The target was the PsbP protein from Marinilabiliales, possibly a single domain of it.

Target sequence: MRIPSFKISALLILILMFSCNTDIKKSELKMVNVIDLNGKFQVKLPENWKKEFNTTESSSGIISSDTARELKNKVIINVNWNLDTVYINPNLEQTLDSLNATVGLKTQMQKSGKIRAYRTSFNFSSGYDSTEKMQRNQYLYVLKKDSIKGYILMTATIFGDSILTEQSELVAEIVKTIKMNK

Starting design, a 72-residue minibinder with three helices: MSRALRFVLRFLRDNPDLRRRFRRLFRRYQRVVRRRRRRRRRSRKDRDDLLFERARLEQAMQQLVMEAYNKQ

The predicted pose of the binder on its target:
């Protein structure tokens, strides 16, 4: 598992940056509730981030990011409700592993579990992006609640050679705010 | 064509409609990635739009693969 080296690096960077701005930014990030255009789900996202909505007959989604920031340290959140049925099991994880490789990402960690009332599949992947000339990191969550039709697919893409603790915490915070509507 | 792409297309072979849709999405994805590479006269808005389009196309491909998986 590759998490230990990331944790060590993040701690060292955090200590060096504890002079002021990291703590102030975290405490100043205001989250707002955003509902998709079809009312299938809601999620909390930073108030000042750009938000775009999309729909099809079978899906509805919100994509968001801080557009004022340069690509390094940018987090792109894409949350979609999809009408289809999903089965959260190891075969899904293997299938996503292959798809990740098609777009230049290697799966680093996968697990299934529960976030609040939702069964979940989690996938973390990364790869060097030859177009953007830096690492591209992706958190992927599939959320399902059996009493509600459809499922949620959320991705968080983070560009940069290391993931800051505040970025991983923001992603975890966002996914915990997802609520599917009937 | 990469080994991973070949695997995904083979995974989709029992669903020809999904396989065709995936190929279309992947070609659009490649075009968006190529446009990100060209630096010429792009505004900040245009660069951000390409990043969002890339992310949307990646998720659309993920959704297609999940749709095919669910039909097994």

The site comprised a target helix running from about N91 to V103, strands bearing N78, N80, L140 and L153, and loops rich in charged residues. Every statement about binding here, structures and outcomes alike, came from computational prediction rather than measurement.

## Variant 1: A4V+E58P

A4V+E58P was predicted to destabilize the complex relative to the starting design. In binder helix 1, valine added contacts with target S98 and T102. In helix 3, proline touched target V103 but gave up the glutamate's salt bridge to target R136. That loss, or proline's tendency to disrupt a helix, could have been responsible, although the changes were not tested separately.

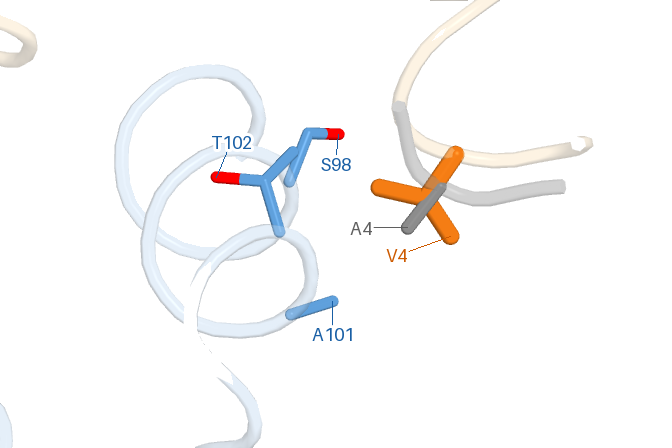
A4V, with the old side chain in gray, the new one in orange, and target S98, A101 and T102 in blue. The close-ups each come from a single predicted structure, whose polar contacts are dashed; the description keeps to bonds found in a majority of the models.

## Variant 2: Y29F+M66K

The Y29F+M66K variant probably bound less strongly than the starting design, according to the prediction. Either ring at position 29, in binder helix 2, rested against target V103. M66, in helix 3, had nestled among target V86, L96, V142 and Y151, whereas lysine reached only L92 and Y151. A charge in this hydrophobic pocket seemed the likelier cause, though the pairing left that unproven.

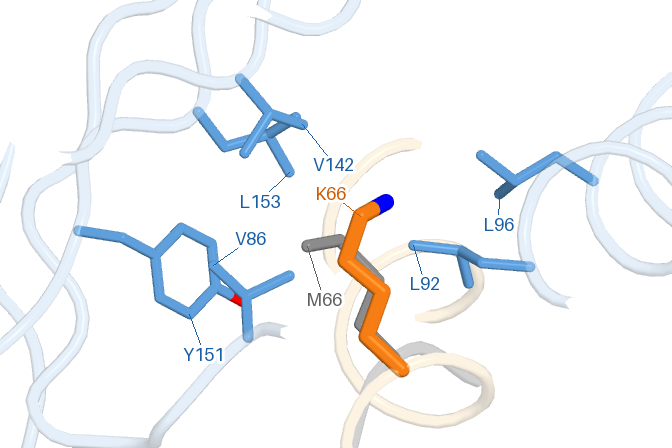
M66K among target V86, L92, L96, V142 and Y151.

## Variant 3: Q59N

The predicted affinity of Q59N seemed the same as that of the starting design. Midway along binder helix 3, glutamine had hydrogen-bonded to target N80, T155 and the backbone of N78. The shorter asparagine kept only the N80 bond and no longer reached target L153, suggesting that the full network was dispensable.

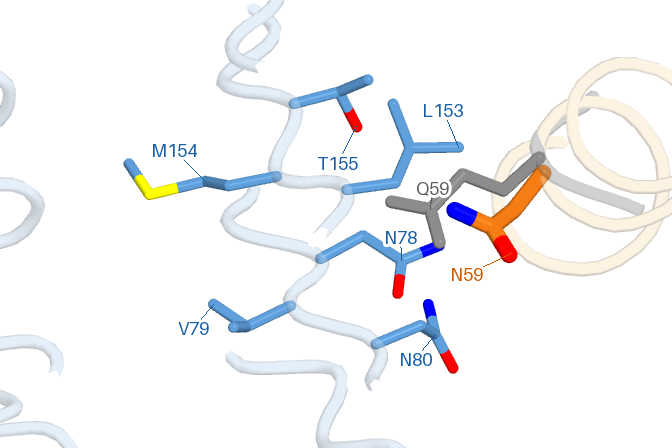
Q59N beside target N78, N80, L153 and T155.

## Variant 4: Q59I

The computed effect of Q59I on binding was neutral. Isoleucine lay against target N78, N80 and L153 without any of the glutamine's hydrogen bonds. Nonpolar packing may have compensated for them.

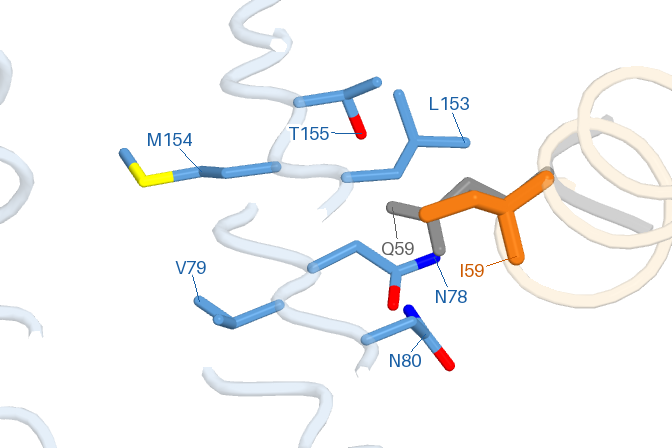
Q59I facing target N78, N80 and L153.

## Variant 5: R36E

Compared with the starting design, the modelled binding outcome for R36E was a wash. Reversing this charge in binder helix 2 replaced a salt bridge to target E132 with two neighboring acids, while the glutamate touched target T131. Water may have screened the charges at this loop.

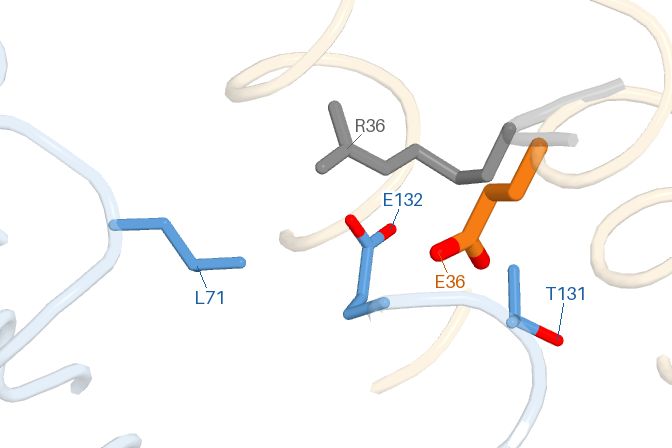
R36E near target T131 and E132.

## Variant 6: F52D

The predicted binding call for F52D was a gain, and it became the current lead. In binder helix 3, phenylalanine had touched target I63 and I76, but also the polar K50, E52, S64 and S65. Aspartate kept the I63 contact and formed a salt bridge with target K50. This partly charged surface apparently suited a small acid better than an aromatic ring, despite the nearby negative charge of target E52.

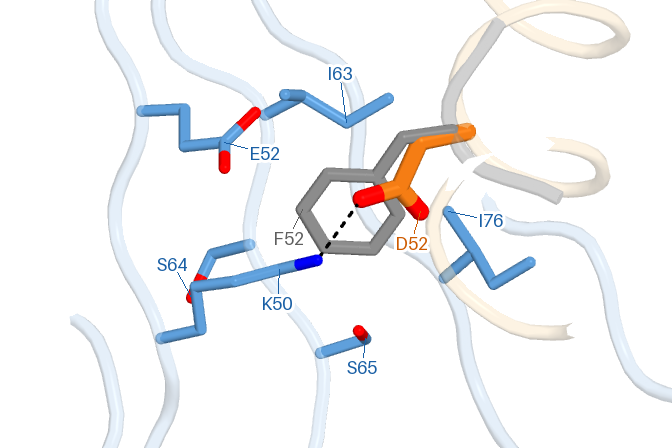
F52D with target K50, E52, I63, S65 and I76.

## Variant 7: E58Y

Added to the F52D lead, E58Y destabilized the complex in the prediction. The binder's glutamate had made a salt bridge to target R136 and a hydrogen bond to Q138. Tyrosine instead lay against target L99, V103 and Q138 and hydrogen-bonded to N100. The new contacts seemingly could not replace the charge pair, which the earlier proline had also removed.

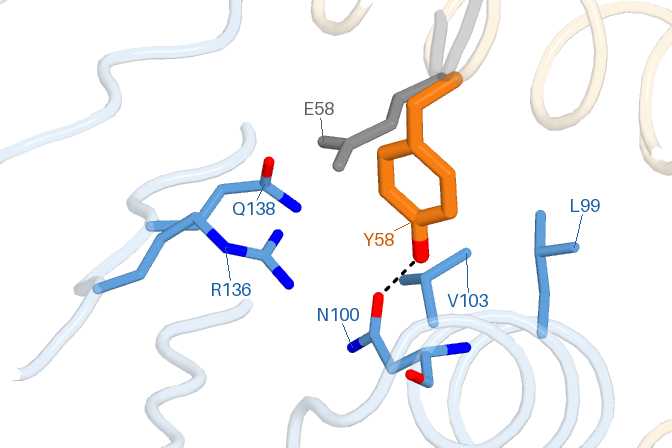
E58Y among target L99, N100, V103, R136 and Q138.

## Variant 8: Q59H

The Q59H variant was expected to bind more strongly, and the change was carried forward with F52D. Histidine preserved the hydrogen bonds to target N80 and T155, lost the one to the N78 backbone, and added contact with M154. Unlike asparagine or isoleucine, it combined both side-chain bonds with ring packing, which may explain the gain, although those two had been tried without F52D.

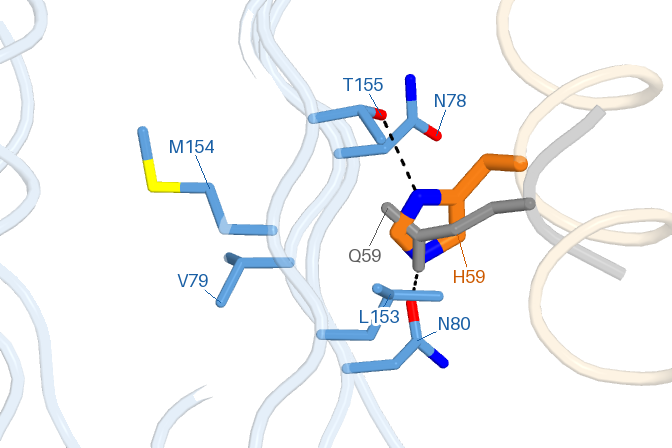
Q59H against target N78, N80, L153, M154 and T155.

## Variant 9: Q62E

Q62E appeared to match the current lead in computed affinity. At this position in binder helix 3, glutamate stayed against target L99 and L140 but dropped the hydrogen bond to Q138. Keeping the side chain's shape seemed to be enough.

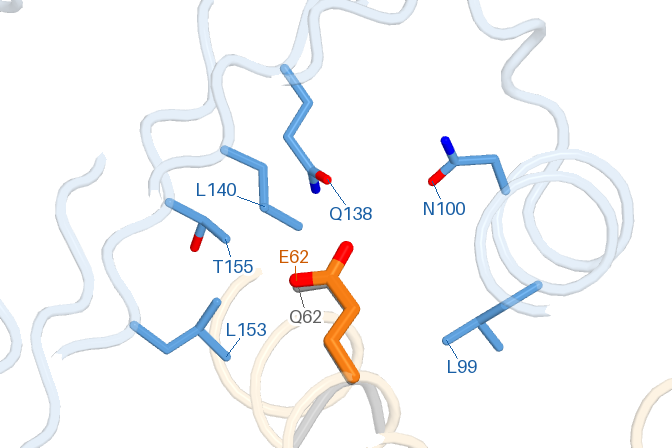
Q62E beside target L99, Q138 and L140.

## Variant 10: L51F

The predicted effect of L51F on binding was detrimental. Leucine, in binder helix 3, had fitted against target L71, E132 and F159. Phenylalanine kept the first two but exchanged F159 for K74, and the binder's R44 and R47 shifted their loop contacts. The larger ring may have fitted this space poorly.

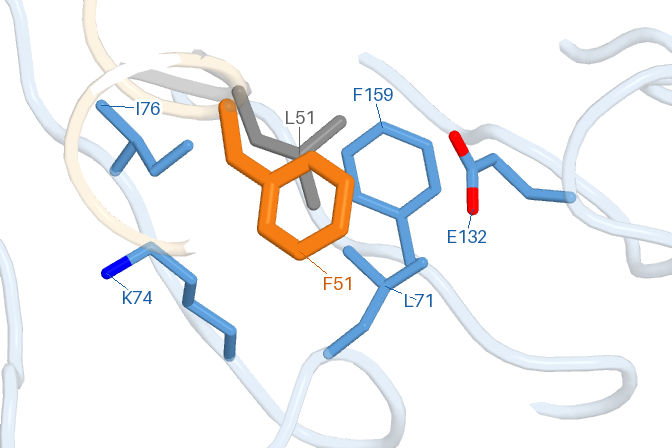
L51F among target L71, K74, E132 and F159.

## Variant 11: A4P+Y69N

Against the current lead, the computed binding outcome for A4P+Y69N was a gain, and both changes joined F52D and Q59H. Proline extended the alanine's contact with target A101 to S98 and T102, from the start of binder helix 1, where proline is more easily accommodated than mid-helix. Near the end of helix 3, asparagine kept contact with target L92, lost the tyrosine's contacts with N89 and N91, and hydrogen-bonded to the Y87 backbone. Neither change could be credited alone.

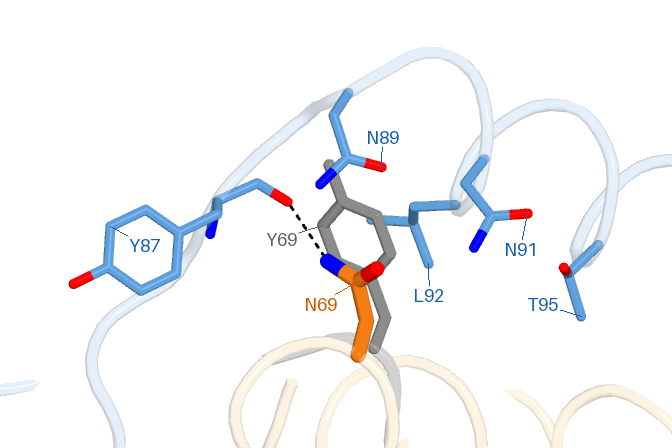
Y69N near target Y87, N89, N91 and L92.

## Variant 12: F26Y+N69E

F26Y+N69E left the predicted stability of the complex unchanged from the new lead. In binder helix 2, tyrosine met target T102 as phenylalanine had. Glutamate at binder position 69 stayed on target L92 and traded the Y87 backbone bond for one to N89, plausibly an even exchange.

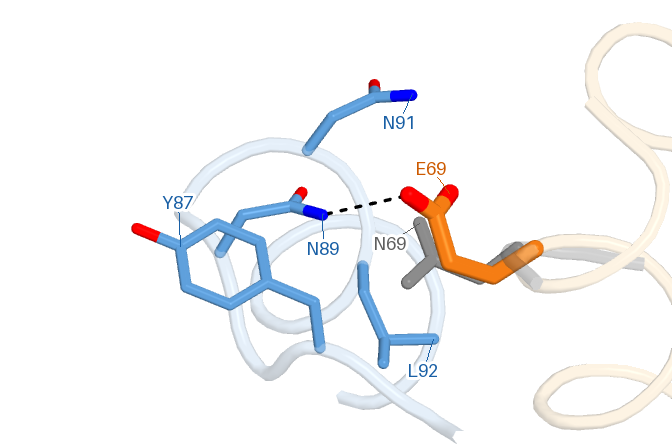
N69E with target Y87, N89 and L92.

## Variant 13: Q62H

As modelled, Q62H probably bound as strongly as the current lead. Histidine retained the packing against target L99 and L140 and hydrogen-bonded to N100 in place of Q138. The choice of polar partner seemed to matter little.

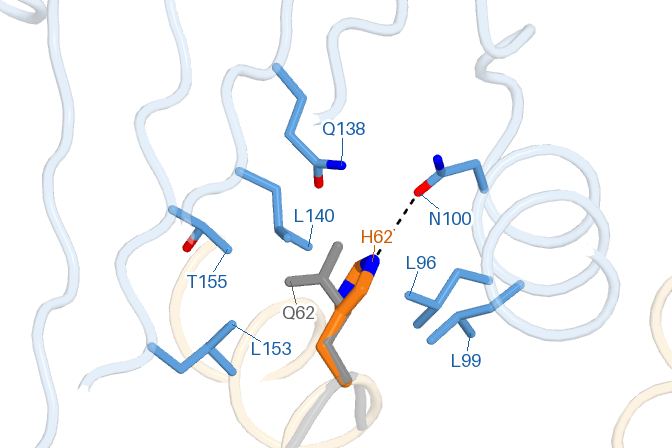
Q62H beside target L99, N100, Q138 and L140.

## Variant 14: R47I

The predicted affinity of R47I was seemingly level with that of the current lead. Early in binder helix 3, arginine had hydrogen-bonded to the backbone of target A68 and R69 and touched L71. Isoleucine kept only the L71 contact. The binder's R44 picked up a bond to the R69 backbone, perhaps compensating.

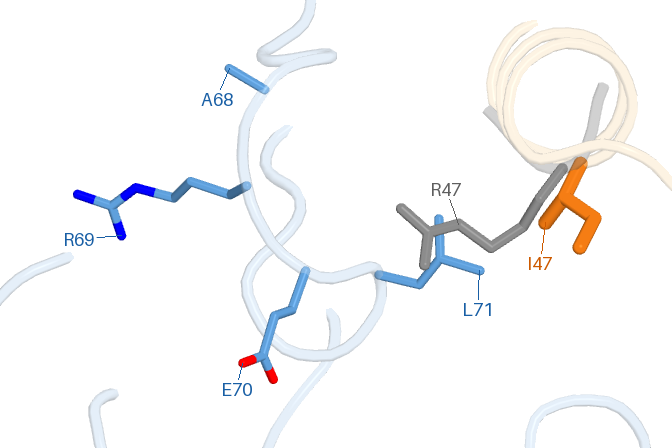
R47I alongside target A68, R69 and L71.

## Variant 15: R47L

The computed binding call for R47L was no change. Leucine made no lasting contact with the target, and the binder's R44 again bonded to the backbone of target R69. Even the contact with target L71 therefore looked optional at this position.

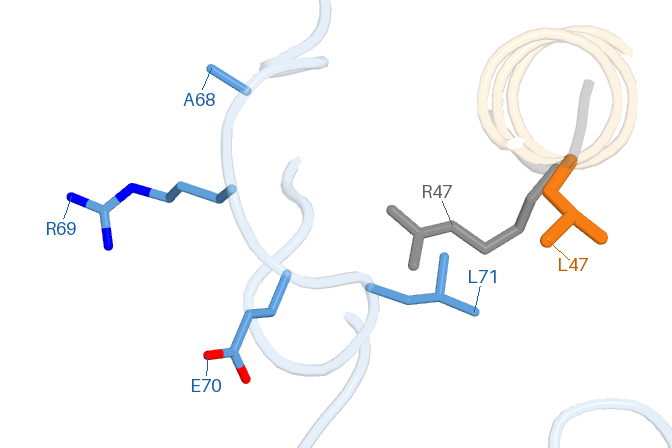
R47L with target A68, R69, E70 and L71.

## Variant 16: Q62Y

The modelled effect of Q62Y on binding was neutral. Tyrosine kept the glutamine's contacts, added packing against target L96 and Q138, and hydrogen-bonded to N100. The contacts did not explain why this brought no gain.

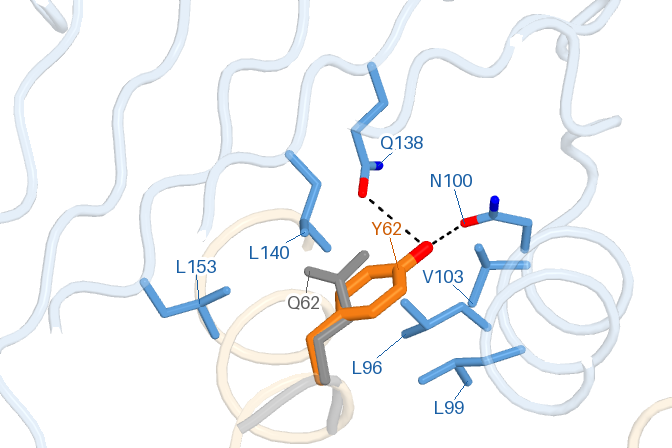
Q62Y among target L96, L99, N100, Q138 and L140.

## Variant 17: R54E

Relative to the current lead, the predicted binding outcome for R54E was a wash. In binder helix 3, arginine had formed a salt bridge with target D129 while lying against the positively charged R136. Glutamate lost both interactions and sat near the negatively charged D129. With target residues of both signs nearby, either charge may have been a compromise.

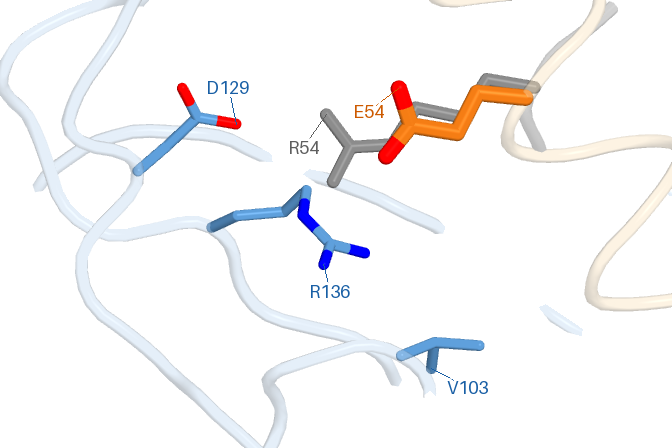
R54E near target D129 and R136.

## Final design

The best design carried A4P+F52D+Q59H+Y69N. It was predicted to bind far better than the starting design, and its interface was modelled with confidence.

Final sequence: MSRPLRFVLRFLRDNPDLRRRFRRLFRRYQRVVRRRRRRRRRSRKDRDDLLDERARLEHAMQQLVMEANNKQ

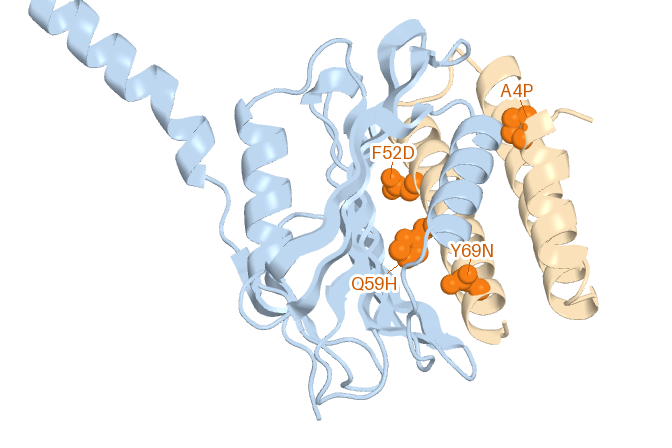
The whole final complex, with the target in pale blue, the binder in pale orange, and the side chains changed from the start as orange spheres.

## What the target wants from a binder

The predictions favored an interface carried mainly by binder helix 3, with nonpolar residues from helices 1 and 2 covering the target helix. The clearest preferences were aspartate at binder position 52, which in the final complex paired with target K50 and K74, and histidine at 59, which packed against the strands while bonding to target N80 and T155. Proline at binder position 4 and asparagine at 69 were favored as a pair.

They also favored keeping the binder's L51 against target F159, its E58 opposite target R136, and probably its M66 in the hydrophobic pocket. Binder positions 36, 47, 54 and 62 accepted the replacements tried without benefit. The changes to avoid were aromatic rings at 51 and 58 and, less certainly because each came with a second change, proline at 58 and lysine at 66.